# Substitutions in a minibinder against TusB

The target is the sulfurtransferase complex subunit TusB from Paraglaciecola: MILHKLSASPFTSTSLIDCLKRAVTTDKILLTQDAIYTCQLKNAEDLLAPFAPIYCINDDLIARGIKLNQQLYQAVDYAHFVELSLTCKQVISW

The starting design is a 92-residue minibinder: GEKKKIEKEISELEEDLIFLDAFFKRDPEKIIYFLTGIDSNGKREPIPFLPSYISEKVYKIFEEVKSKGLDPEEFYKEVKKKIKKLIKELRQ

The site includes a target helix bearing Tyr78, Phe81, Val82, Glu83, Ser85 and Leu86, a strand around Val91, and a polar patch around Gln33 and Asp60. The binder faces it with its first helix, one residue of its second, and a loop. All structures and binding outcomes here are computed, and none has been checked by experiment.

## F23E

Q: Binder Phe23, in the first helix, rests against target Val82 and Leu86. What does glutamate do here?

A: Predicted binding is reduced, and the mutant has no reliable pose. A charge probably suits these two hydrophobic neighbours poorly.

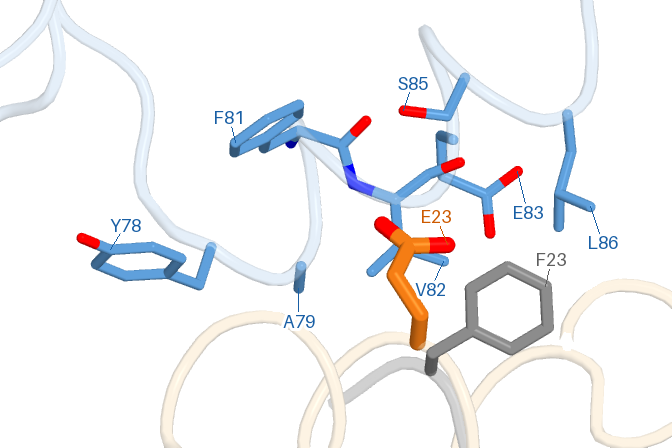
F23E is overlaid on the earlier pose near target Val82 and Leu86, with the old side chain gray, the new one orange and target residues blue. In every panel, a dashed line is a polar contact in that particular model; a bond that most other predictions lack is treated as absent in the text.

## F49R

Q: Binder Phe49, in the loop, touches target Ile92. How does arginine fare?

A: It is predicted to impair binding. No dependable pose emerges, so the cause is uncertain, but in this design arginine may not make up for the lost aromatic contact.

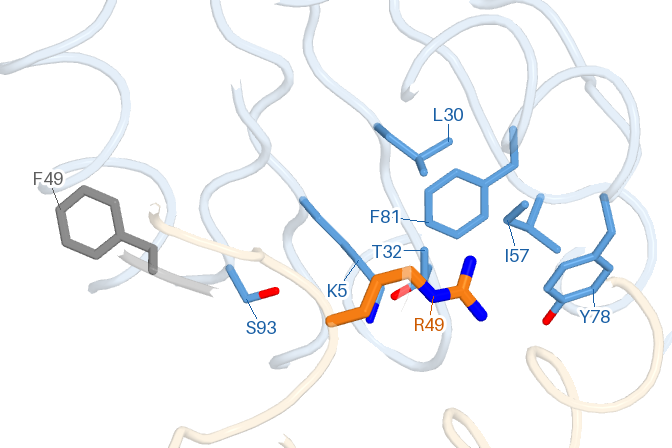
F49R is overlaid on the earlier pose, with target Lys5, Phe81 and Ser93.

## A22S

Q: Binder Ala22, in the first helix, lies against target Tyr78. What follows from adding a hydroxyl?

A: Predicted binding is reduced, and the binder cannot be placed with confidence. The spot beside the ring may prefer a nonpolar group.

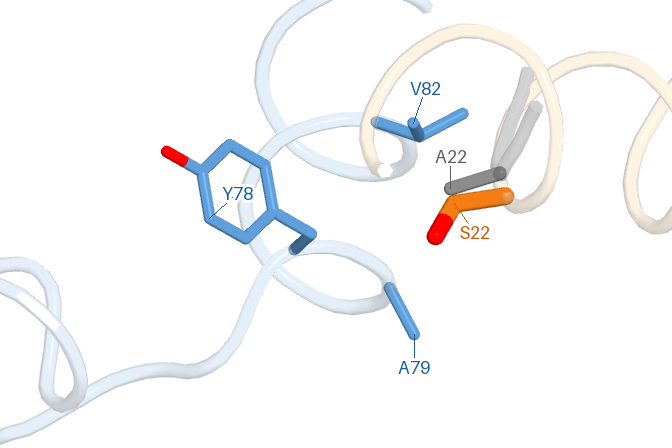
A22S is shown with target Tyr78, Ala79 and Val82.

## E15I

Q: Binder Glu15, in the first helix, hydrogen-bonds to target Gln33 and sits near the like charge of Asp60. What does isoleucine do?

A: The substitution is predicted to impair binding and leaves the pose uncertain. Losing a polar partner for Gln33 may cost more than removing the repulsion gains.

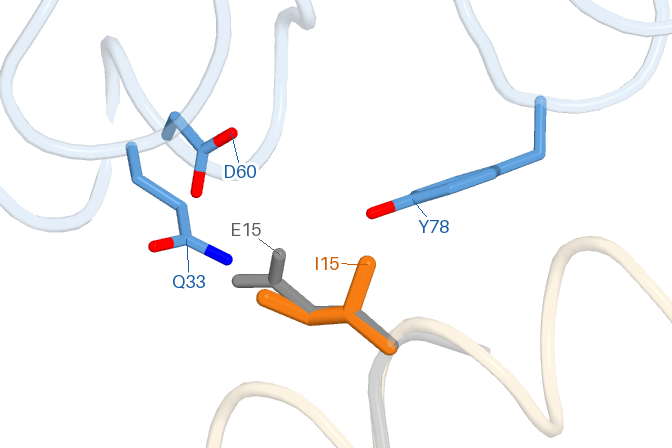
E15I is overlaid on the earlier pose near target Gln33, Asp60 and Tyr78.

## E15D/I18L

Q: Binder Glu15 bonds to target Gln33, while binder Ile18, a turn along, touches target Tyr78. What if they become aspartate and leucine?

A: Predicted binding is improved, making this the best design so far. Asp15 keeps the hydrogen bond and stays near target Asp60, while Leu18 still meets Tyr78. These similar contacts do not explain the gain, and neither substitution can be credited alone.

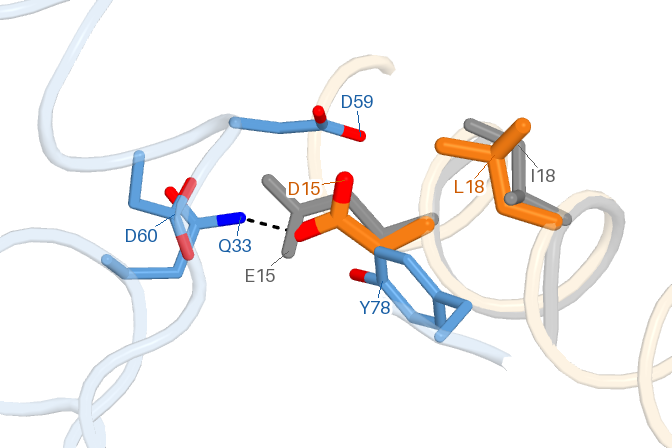
E15D/I18L is shown with target Gln33, Asp59, Asp60 and Tyr78.

## L50Y

Q: Binder Leu50, in the loop, has no lasting contact with the target. How does tyrosine compare?

A: It is predicted to improve binding and is carried forward. Tyr50 makes no lasting contact in this mutant either, so the contacts offer no explanation.

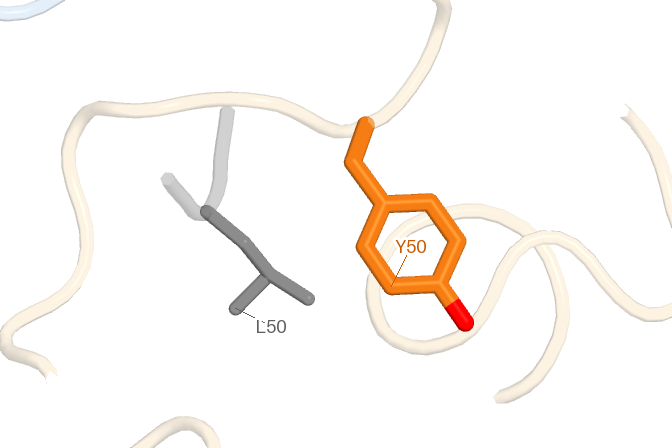
L50Y is shown with the old binder overlaid on the new pose and no target residue near enough to draw.

## E12K/F34Y

Q: Binder Glu12, in the first helix, grazes target Ser7, and binder Phe34, in the second, touches target Ser85. What do lysine and tyrosine do?

A: Together they reduce predicted binding. Lys12 lies near target Lys5, and Tyr34 contacts Leu86 instead of Ser85. Either repulsion between the lysines or the altered packing could be responsible.

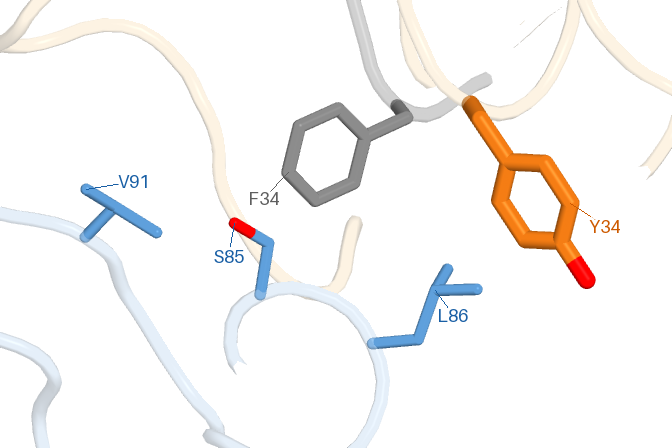
F34Y is shown with target Ser85, Leu86 and Val91.

## R26Y

Q: Binder Arg26, in the first helix, lies across target Val82, Glu83 and Leu86, forming a salt bridge with Glu83. What happens with tyrosine?

A: Predicted binding is reduced. Tyr26 touches the same residues but loses the salt bridge, suggesting that the charge matters.

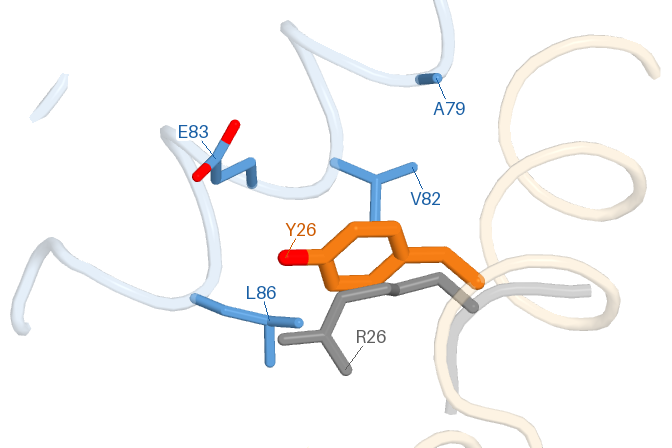
R26Y is shown with target Val82, Glu83 and Leu86.

## R26G

Q: What if binder Arg26, with its packing and its bridge to target Glu83, becomes glycine?

A: Predicted binding is greatly reduced, with no reliable pose. Glycine offers neither charge nor side-chain packing, and it may also destabilize the helix.

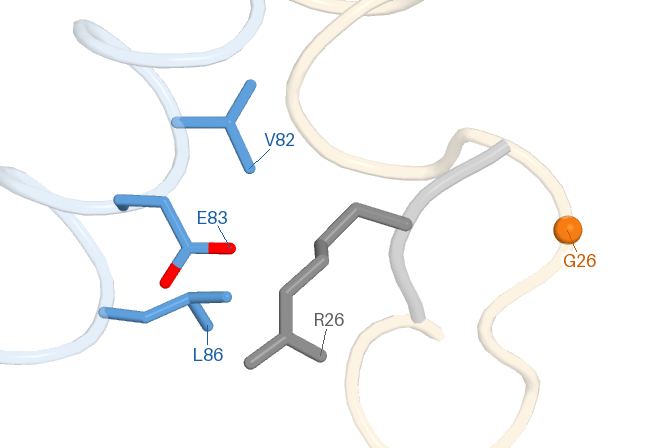
R26G is overlaid on the earlier pose near target Val82, Glu83 and Leu86.

## S52Y

Q: Binder Ser52, in the loop, hydrogen-bonds to the backbone of target Val91 and Ser93 and touches Ile92. How does tyrosine fare?

A: It is predicted to impair binding. Only a bond from the residue's own backbone to Ser93 remains. Serine's short side chain probably places a hydroxyl against the strand where tyrosine cannot.

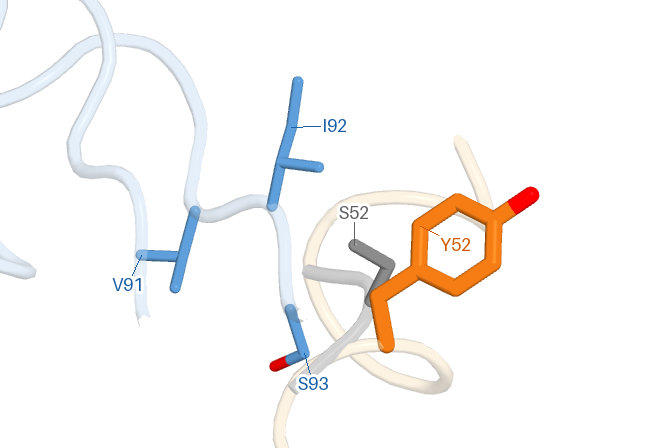
S52Y is shown with target Val91, Ile92 and Ser93.

## F23Y

Q: Binder Phe23 contacts target Val82 and Leu86. What does a hydroxyl on its ring do?

A: Predicted binding is reduced. Tyr23 keeps both partners, so the contacts reveal no cause, though glutamate and tyrosine together suggest that polarity is unwelcome here.

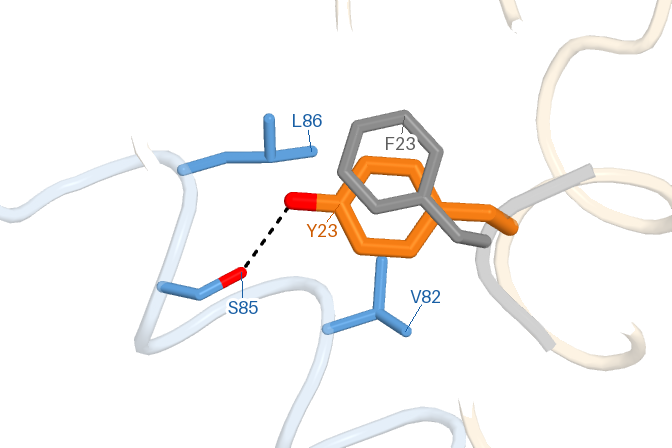
F23Y is shown with target Val82, Ser85 and Leu86.

## L18K

Q: Binder Leu18 leans on target Tyr78. What happens with lysine?

A: Predicted binding is improved, and the mutant becomes the best design so far. Lys18 keeps the Tyr78 contact and adds a salt bridge to target Asp59. Its long hydrocarbon stem likely stands in for leucine while its tip reaches the acid.

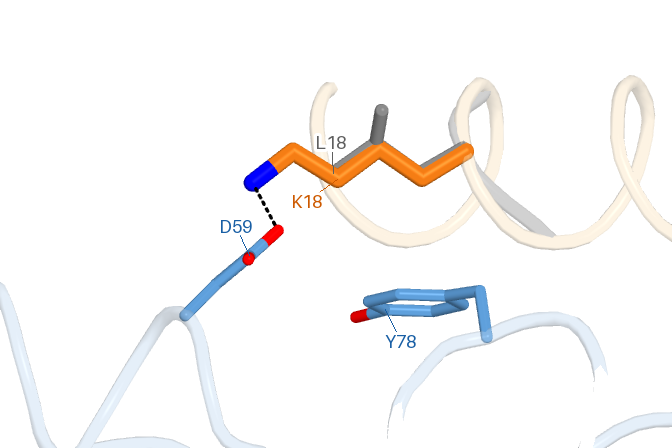
L18K is shown with target Asp59 and Tyr78.

## F19W/F49R/K57E

Q: Binder Phe19, in the first helix, touches target Tyr78, Phe81, Val82 and Ser85. Binder Phe49 now meets target Lys89, and binder Lys57, in the third helix, has no stable contact. What do tryptophan, arginine and glutamate do together?

A: They are predicted to improve binding greatly, and all are kept. Trp19 lies against target Tyr78, Phe81 and Ser85 and hydrogen-bonds to Ser85. Arg49 bonds to the backbone of target Leu86, Cys88 and Lys89, and pairs backbone to backbone with Val91. Glu57 makes no stable contact.

The pose also shifts. Binder Lys4 and Lys8 gain bonds to the backbone of target Thr12 and Trp94, respectively, and binder Ser11 trades its bond to target Gln33 for packing. Binder Lys18 loses its salt bridge, and binder Ser52 its backbone bond to target Ser93.

The new hydrogen bonds plausibly help, but no single substitution can take the credit. Since F49R alone impairs predicted binding in the starting design, its effect seems to depend on its surroundings.

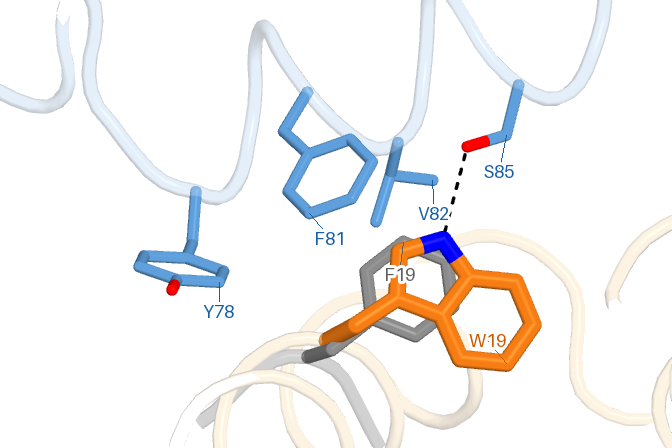
F19W is shown with target Tyr78, Phe81, Val82 and Ser85.

## D15W

Q: Binder Asp15, still near target Asp60, now forms a salt bridge with target Lys5 and hydrogen bonds with Thr32, Gln33 and Tyr78. How does tryptophan compare?

A: Predicted binding is sharply reduced. Trp15 touches target Lys5, Thr32, Ile57, Tyr78 and Phe81 and bonds to Asp60, but aspartate's polar network is gone. The pose shifts, and binder Lys4, Lys8 and Ser11 lose contacts while Lys18 and Tyr53 gain some. The added packing apparently cannot replace a small, well-paired acid.

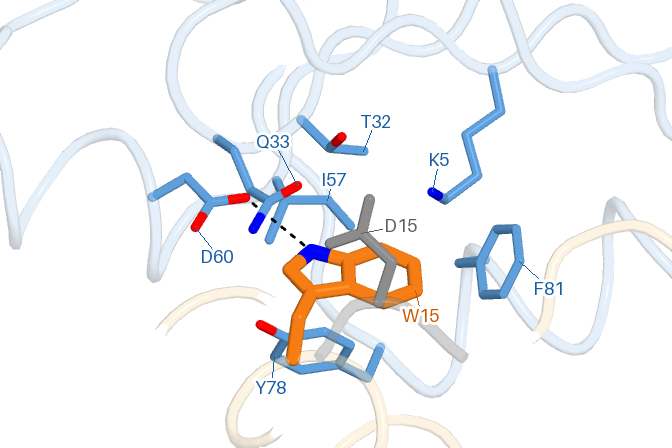
D15W is shown with target Lys5, Thr32, Gln33, Asp60 and Tyr78.

## K18E/R26Y/P48G

Q: Binder Lys18 touches target Tyr78, binder Arg26 bridges to target Glu83, and binder Pro48, in the loop, brushes target Gln90. What do glutamate, tyrosine and glycine do?

A: The combination is predicted to impair binding severely, and no trustworthy pose results. R26Y is unfavorable alone in an earlier design. An acid near target Asp59 and a looser loop may add to the cost, but their shares cannot be separated.

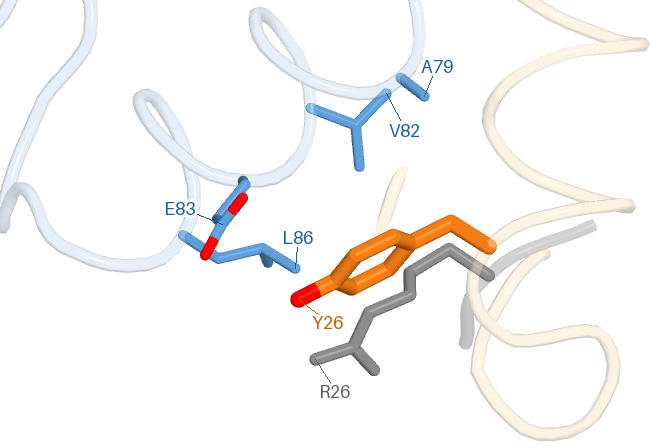
R26Y is shown with target Ala79, Val82, Glu83 and Leu86.

## R49Y

Q: Binder Arg49 bonds to the target backbone at Leu86, Cys88, Lys89 and Val91. What happens with tyrosine?

A: Predicted binding is greatly reduced. Tyr49 rests against target Lys5 and Val91 without those bonds. Binder Pro48 takes over the Val91 backbone pairing and Lys18 regains its salt bridge, but binder Lys4, Lys8 and Ser11 lose contacts. In this design, arginine's several hydrogen-bond donors probably anchor the loop in a way tyrosine cannot.

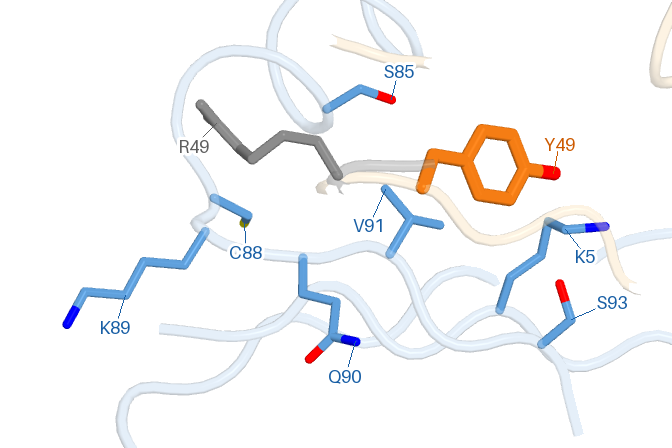
R49Y is shown with target Lys5, Cys88, Lys89 and Val91.

## What this target wants

The best design overall carries E15D/I18K/F19W/F49R/L50Y/K57E and has a confidently modelled interface, with predicted binding greatly improved over the start: GEKKKIEKEISELEDDLKWLDAFFKRDPEKIIYFLTGIDSNGKREPIPRYPSYISEEVYKIFEEVKSKGLDPEEFYKEVKKKIKKLIKELRQ

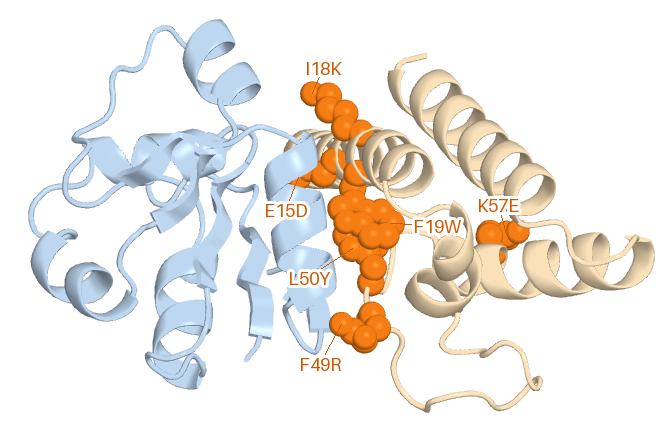
The whole final complex shows the target in pale blue and the binder in pale orange, with side chains that differ from the start as orange spheres.

Along the target helix, the predictions favor nonpolar packing: alanine at binder position 22, phenylalanine at 23, and aromatic rings at 19 and 34. Around these they favor matched polar groups. A small acid at 15 engages target Lys5, Thr32, Gln33 and Tyr78, glutamate at 12 also pairs with Lys5, and arginine at 26 meets Glu83. Lysine at 18 lies on target Tyr78, though its bridge to Asp59 depends on the pose.

In the binder's loop, they favor Arg49 bonded to the target backbone, in the company of the other final substitutions, and Tyr50, which ends up against target Phe81 and Val91. Serine is preferred to tyrosine at 52.

The predictions argue against polar groups at binder positions 22 and 23, hydrophobic residues at 15, loss of the positive charge at 26, and tyrosine in place of Arg49.